# Side-chain replacements in a minibinder for 5-formyltetrahydrofolate cyclo-ligase

A phenylalanine on a β-strand marks the site addressed here on 5-formyltetrahydrofolate cyclo-ligase from Lactobacillaceae. The binder is a helical miniprotein of 70 residues. All structures and effects below are computed, with each outcome decided by a prediction rather than an assay.

Target sequence: MQTKSNIRKQVLQGLQNLPKTEKQDQSQYLIDALVASSWWQKARTIGLTMSTEIELDTKPLIAQALAAGKTVTVPRTLPQRQMAFVALGAGVSFETTKFGVAEPVGGTVIPASKHDLIIVPGVAFADNGARVGFGAGYYDRYLNDYAGTTVSLALRPQRFSEPDWVVDTFDVKIQHIISLQED

Starting binder: MDKKLLMYLSKLSKEDLKKERAKFKEKRKKAGGKRRREIQQILSLLSFLIVHAKIKEKRRELGIYSFWFY

Computed backbone of the complex, before any changes:
Amino acid sequence: MQTKSNIRKQVLQGLQNLPKTEKQDQSQYLIDALVASSWWQKARTIGLTMSTEIELDTKPLIAQALAAGKTVTVPRTLPQRQMAFVALGAGVSFETTKFGVAEPVGGTVIPASKHDLIIVPGVAFADNGARVGFGAGYYDRYLNDYAGTTVSLALRPQRFSEPDWVVDTFDVKIQHIISLQED
Amino acid sequence: MDKKLLMYLSKLSKEDLKKERAKFKEKRKKAGGKRRREIQQILSLLSFLIVHAKIKEKRRELGIYSFWFY
């Protein structure tokens, strides 16, 4: 059993070592599985993240959601480790935070209760839904009162059959982990 | 919204993204109704893509891990 810090180091190294073609193939499989799911097809309002280069690229998911007429929201951080999800559309632009991520400025906040599906980012995912986040607990706080569907997409280095870390009582579990078949 | 358009935009350089943003700002002035709402979504996506390109350029120079707050 490892600390969450060691799990993060292990997985980030695995992601860095993942060949680009394998990452592309894995990402396409995961996206196709999500888009084919009833959770995606039925959702009218979907919360998505703005991924970094080392993660699965969410731009195709944003594109497909917008093309299908869905409302797409993306997170903005707030004081005390809270978040608000803001709809893409009128009045929203983006800026870089001090931590080097893009966040929406302005726009319309969509309450958690109006989301049908939230795609939850993380570093590591176990098959039982356990998740290691990036360390700040923003999603754990946000999802505590969220009653809709949660899904995460796990590239092969991010997937664990069982959690190799201590799961804290306040760690949120993800309802559905989409991962790759064992090879 | 046209999926092919979104894929085209996602592959553009930062400078070409800024040019596209200017074009869509002009299109917005002439649009109403559903078309105007679509253009507003495209402009919000372009704002994201431009900021994302700036971050990607800086990370490539520095090799920085950046997702630790989500």

That phenylalanine, target F94, lies against the binder's third helix, as do target M50 and A102. The binder's first helix meets the target helix spanning K59 to A67, and its C-terminal loop reaches target F99, F134 and Y138. Each mutant is compared with the parent, meaning the best design up to that point. Residues belong to the binder unless assigned to the target.

## S13P

S13 sits in a loop and has no lasting contact with the target. Due to S13P, the predicted interaction is reinforced, and this mutant becomes the parent. P13 also stays clear of the target, so contacts do not explain the gain. Proline restricts the backbone and may steady the loop.

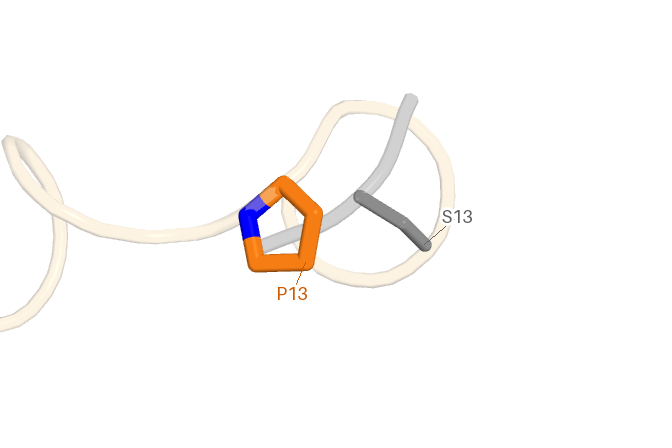
S13P, with the old side chain gray and the new one orange; target residues, blue in other close-ups, are too distant to be drawn. Each close-up shows one of several predicted models, with close polar atoms joined by dashes; the discussion ignores those that don't recur across predictions.

## L6M/M7V

In the first helix, L6 rests against target A63, L66 and A67, and M7 against target P60. Predicted engagement of the target by the L6M/M7V mutant wanes sharply, so the parent is kept. M6 retains leucine's partners, while V7 meets target Q64 instead of P60. A more flexible side chain at position 6 or a poorer helix former at position 7 could be responsible, but the two effects are not separated.

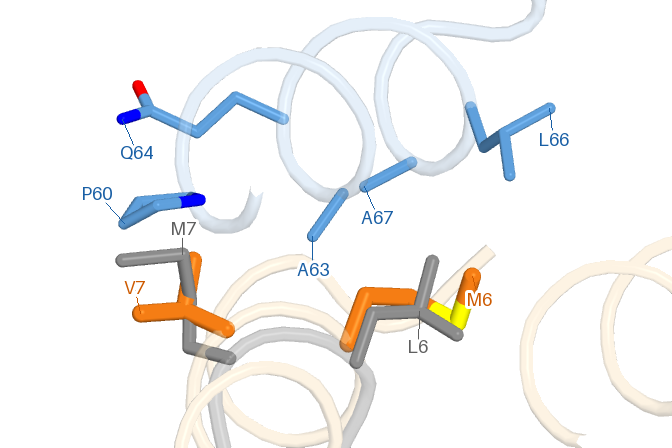
L6M/M7V with target P60, A63, Q64, L66 and A67.

## K3I/V51F

K3, in the first helix, touches target Q64 and A67, while V51, in the third, lies on target F94, E95 and A102. When it comes to K3I/V51F, modelled binding gets much worse, and neither replacement is retained. I3 keeps the same neighbours, whereas F51 leaves target F94 and E95 and lies against target T96 and A102. The ring may be too bulky for valine's place, although this pair alone cannot establish that.

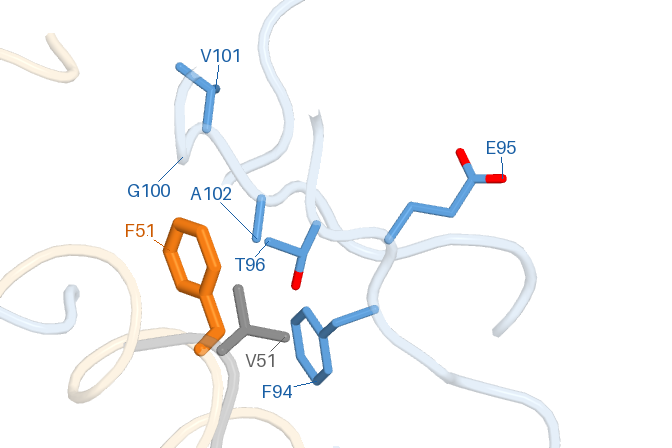
V51F with target F94, E95, T96 and A102.

## S10I/K56G

S10 in the first helix contacts target K59, and K56 in the third forms a salt bridge with target E53. Due to S10I/K56G, the computed interaction is strengthened, and both replacements pass into the parent. I10 spans target K59, P60 and A63, while G56 only grazes target E53. Elsewhere, M1 gains target A67 and F67 gains target L15. Broader nonpolar packing plausibly outweighs the lost salt bridge, though neither replacement is tested alone.

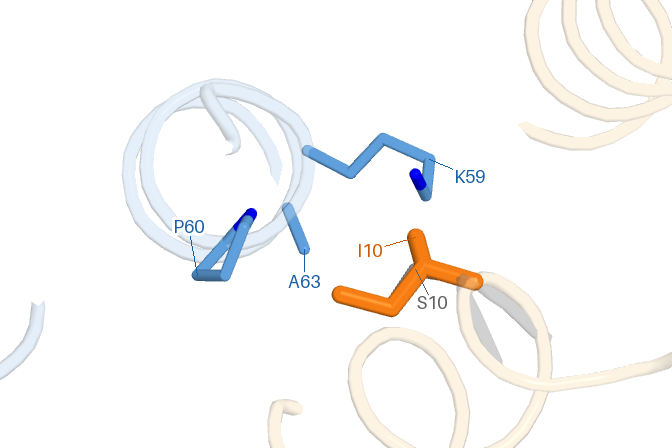
S10I with target K59, P60 and A63.

## I10E

I10 now covers target K59, P60 and A63. Modelled engagement by the I10E mutant falls steeply, and isoleucine stays. E10 reaches only target A63, and Q41 loses target L66. Although glutamate might be expected to pair with target K59, no salt bridge appears. This patch seems to offer mainly hydrocarbon, including the lysine's long stem, which would poorly repay a carboxylate for shedding water.

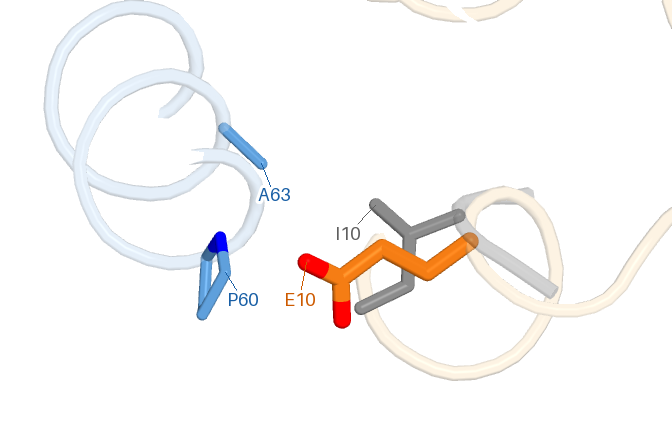
I10E with target P60 and A63, the old binder superimposed on the new pose.

## K3I/Y65F

K3 lies against target Q64 and A67, and Y65 in the C-terminal loop brushes target Q16 and I54. With K3I/Y65F, predicted binding stays about where it was, and the parent stands. I3 adds target A63, F65 skims target L12 and Q16, and M1 loses target A67. The tolerance of K3I here points to V51F as the likelier cause of the earlier K3I/V51F loss.

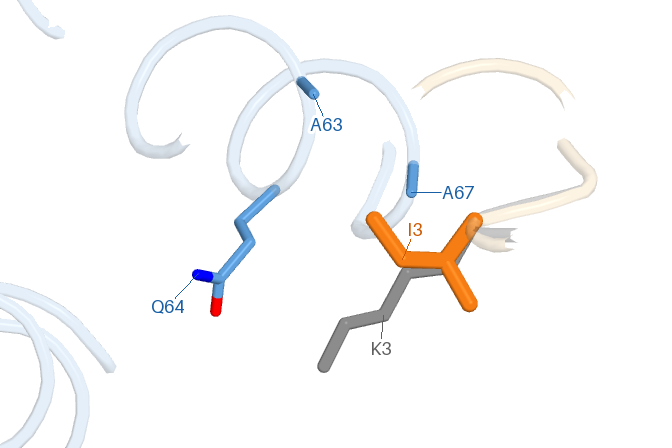
K3I with target A63, Q64 and A67.

## M1E/L49K

The N-terminal M1 touches target L66 and A67, and L49 in the third helix sits against target M50 and K59. Due to M1E/L49K, the predicted interaction is severely undermined, and the mutant is set aside. E1 has no stable partner. K49 keeps both neighbours but brings a positive charge near a methionine and another lysine. K3 also loses target A67, and F67 loses target L15. Either exchange of a nonpolar side chain for a charged one could account for the loss.

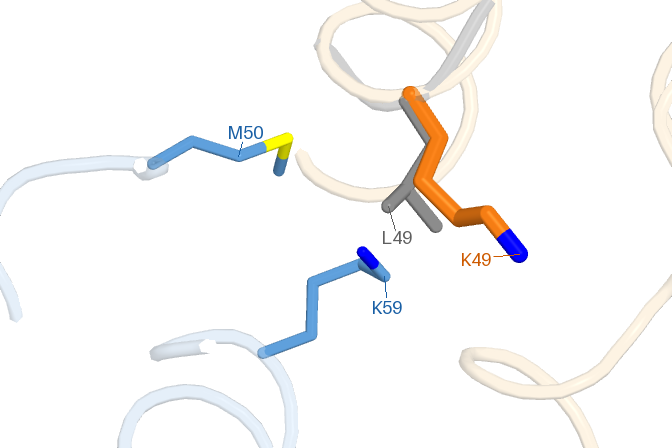
L49K with target M50 and K59.

## I10V

The parent's I10 contacts target K59, P60 and A63. Computed engagement by the I10V mutant persists essentially unchanged, and I10 is retained. Valine, one carbon smaller, holds target K59 and A63 but not P60. Alongside the serine and glutamate results, this suggests that nonpolar character matters more here than exact reach.

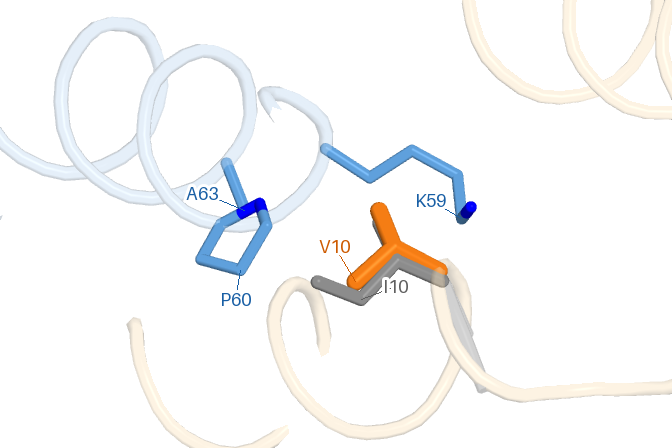
I10V with target K59, P60 and A63.

## Q41I/F67L

Q41 in the third helix meets target L66, while F67 in the C-terminal loop nestles among target L12, L15, I54, V123 and F134. For Q41I/F67L, expected binding remains about level, leaving the parent in place. I41 still meets target L66. L67 keeps target L12, I54 and F134, and R59 gains a hydrogen bond to the backbone of target G100. Leucine apparently fills enough of this hydrophobic pocket, unless other changes compensate.

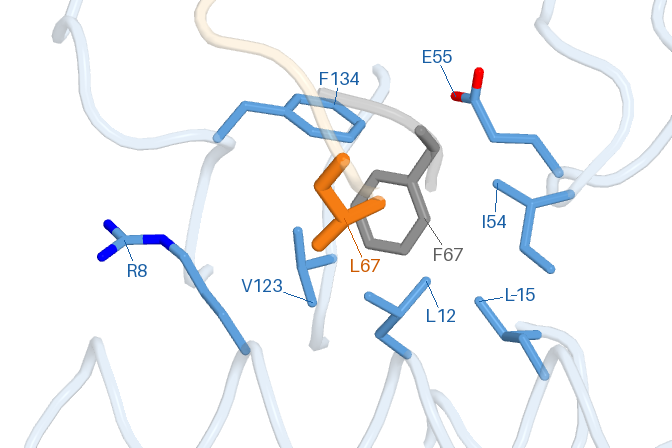
F67L with target L12, L15, I54, V123 and F134.

## F48D/H52Y

In the third helix, F48 is seated among target M50, V74, F94 and A102, and H52 touches target M50 one turn later. Due to F48D/H52Y, the modelled interaction is greatly weakened, and the parent is kept. The binder shifts position, and neither new residue holds a contact. M1, I10 and Q40 lose partners as well. Aspartate is probably ill suited to this nonpolar hollow, though the larger ring at position 52 may contribute.

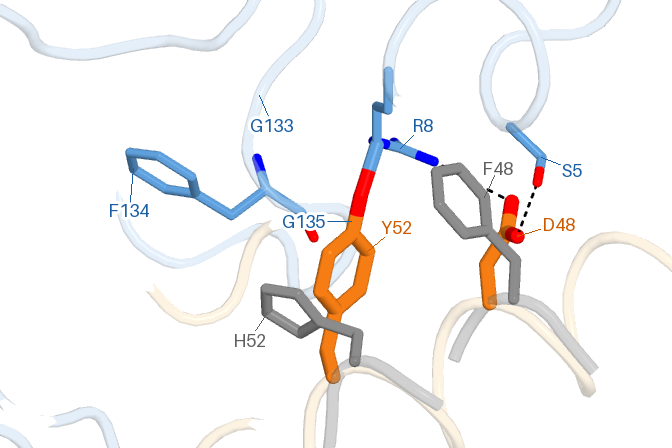
F48D/H52Y with target S5, R8, G133, F134 and G135, the old binder superimposed on the new pose.

## Q41R/V51L

Along the third helix, Q41 contacts target L66, and V51 contacts target F94, E95 and A102. Predicted engagement by the Q41R/V51L mutant is little changed, and the pair is not carried forward. Both new side chains keep those partners. Position 51 thus seems to accommodate a somewhat larger aliphatic residue, which stays on target F94 where phenylalanine does not.

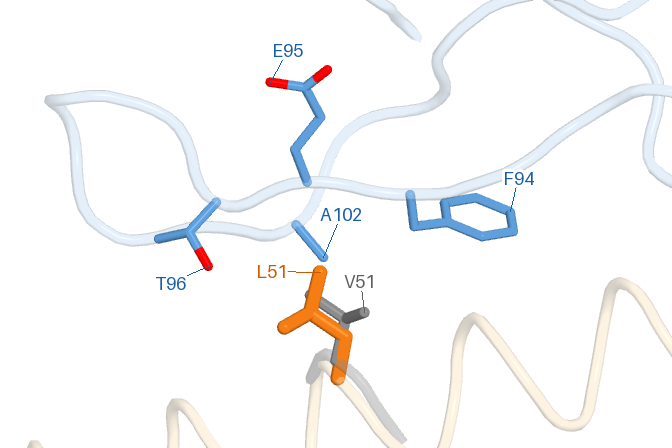
V51L with target F94, E95, T96 and A102.

## G56E/F69P

G56 in the third helix scarcely reaches target E53, and F69 in the C-terminal loop only skims target F99 and G100. When it comes to G56E/F69P, predicted binding gets better, giving a new parent. E56 hydrogen-bonds to the backbone of target E53, despite the nearby like charge, and P69 settles against target F99. R60 now meets target E53, and the Y65 backbone hydrogen-bonds to target Q16. Replacing glycine may firm up the helix, and proline may order the loop, but their shares are unresolved.

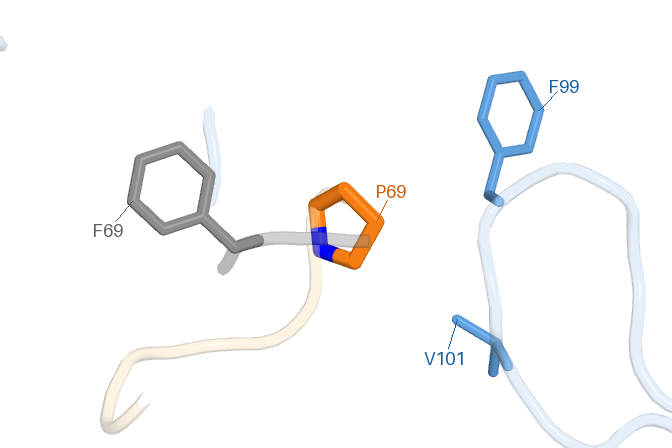
F69P with target F99 and V101, the old binder superimposed on the new pose.

## F48V/Y65N

F48 occupies the hollow of target M50, V74, F94 and A102, while Y65 lies along target Q16, E53 and I54. Under F48V/Y65N, the computed interaction is largely undisturbed, and the parent remains. V48 keeps target M50 and F94, and N65 preserves the hydrogen bond from its backbone to target Q16. The contrast with F48D/H52Y suggests that position 48 needs hydrophobicity more than an aromatic ring.

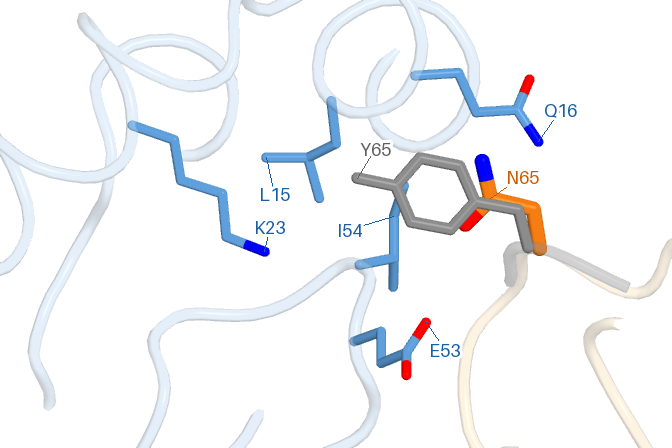
Y65N with target L15, Q16, K23, E53 and I54.

## M7I/Y65Q

M7 in the first helix touches target P60, and the loop residue Y65 touches target Q16, E53 and I54. Modelled engagement by the M7I/Y65Q mutant holds roughly steady, and neither replacement is adopted. I7 makes only glancing contact with target A63 and Q64, while Q65 hydrogen-bonds to target Q16. E56 loses its bond to the target E53 backbone. Neither that bond nor the contact from M7 to target P60 appears essential.

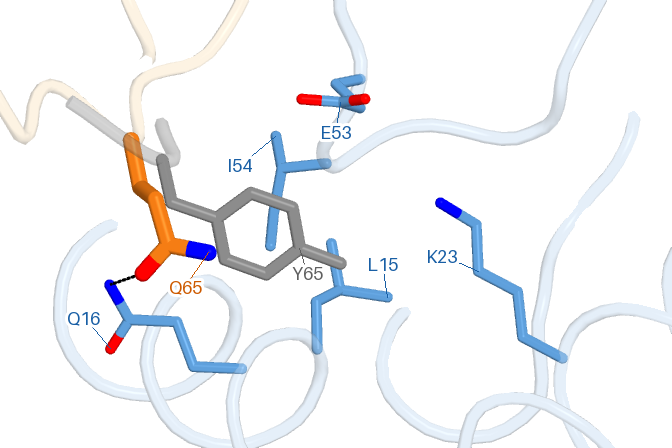
Y65Q with target L15, Q16, K23, E53 and I54.

## W68S

W68, in the C-terminal loop, hydrogen-bonds to the backbone of target M50 and leans on target T52 and V101. With W68S, predicted binding stays close to where it was, so tryptophan is retained. S68 hydrogen-bonds to target E55 through both backbone and side chain. Y70 gains target T49 and P75, while Y65 releases target Q16 and E53. The loop seems to rearrange, with new contacts offsetting the missing ring.

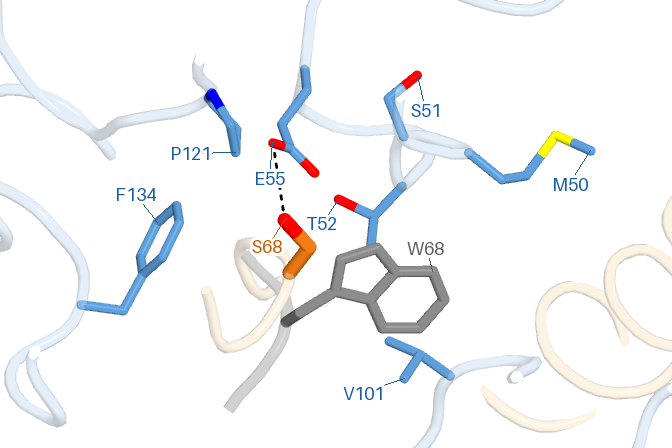
W68S with target M50, T52, E55 and V101.

## The resulting design and the site's preferences

The best design is the G56E/F69P mutant, which differs from the start by S10I/S13P/K56E/F69P and is predicted to bind far better.

Final binder: MDKKLLMYLIKLPKEDLKKERAKFKEKRKKAGGKRRREIQQILSLLSFLIVHAKIEEKRRELGIYSFWPY

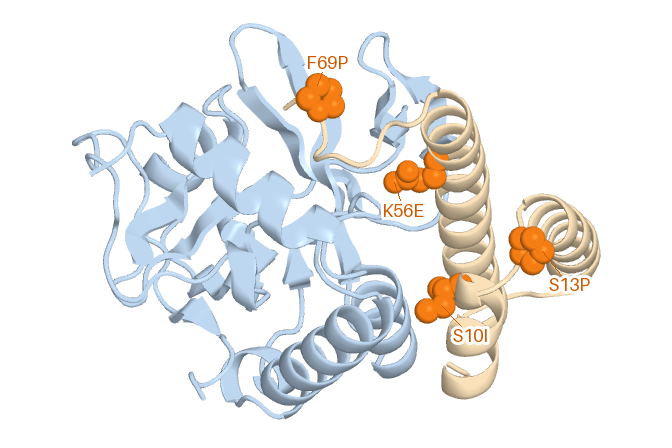
The final complex, with the target pale blue, the binder pale orange and side chains that differ from the start as orange spheres.

The predictions favor a nonpolar face on the third helix, with positions 48, 49, 51 and 55 covering target M50, F94 and A102. Phenylalanine or valine serves at 48, and valine or leucine at 51. On the first helix, they favor isoleucine or valine at 10, against target K59 and A63, and support keeping L6.

In the loops, the models favor proline at 13 and accept phenylalanine or leucine at 67, beside target L12, I54 and F134. Proline at 69 is favored together with glutamate at helical position 56. Positions 3, 41, 65 and 68 tolerate varied chemistry.

The predictions disfavor charge on the nonpolar contacts, most clearly glutamate at 10. Paired replacements also argue, less directly, against aspartate at 48, lysine at 49, glutamate at 1, and bulkier aromatic rings at 51 or 52.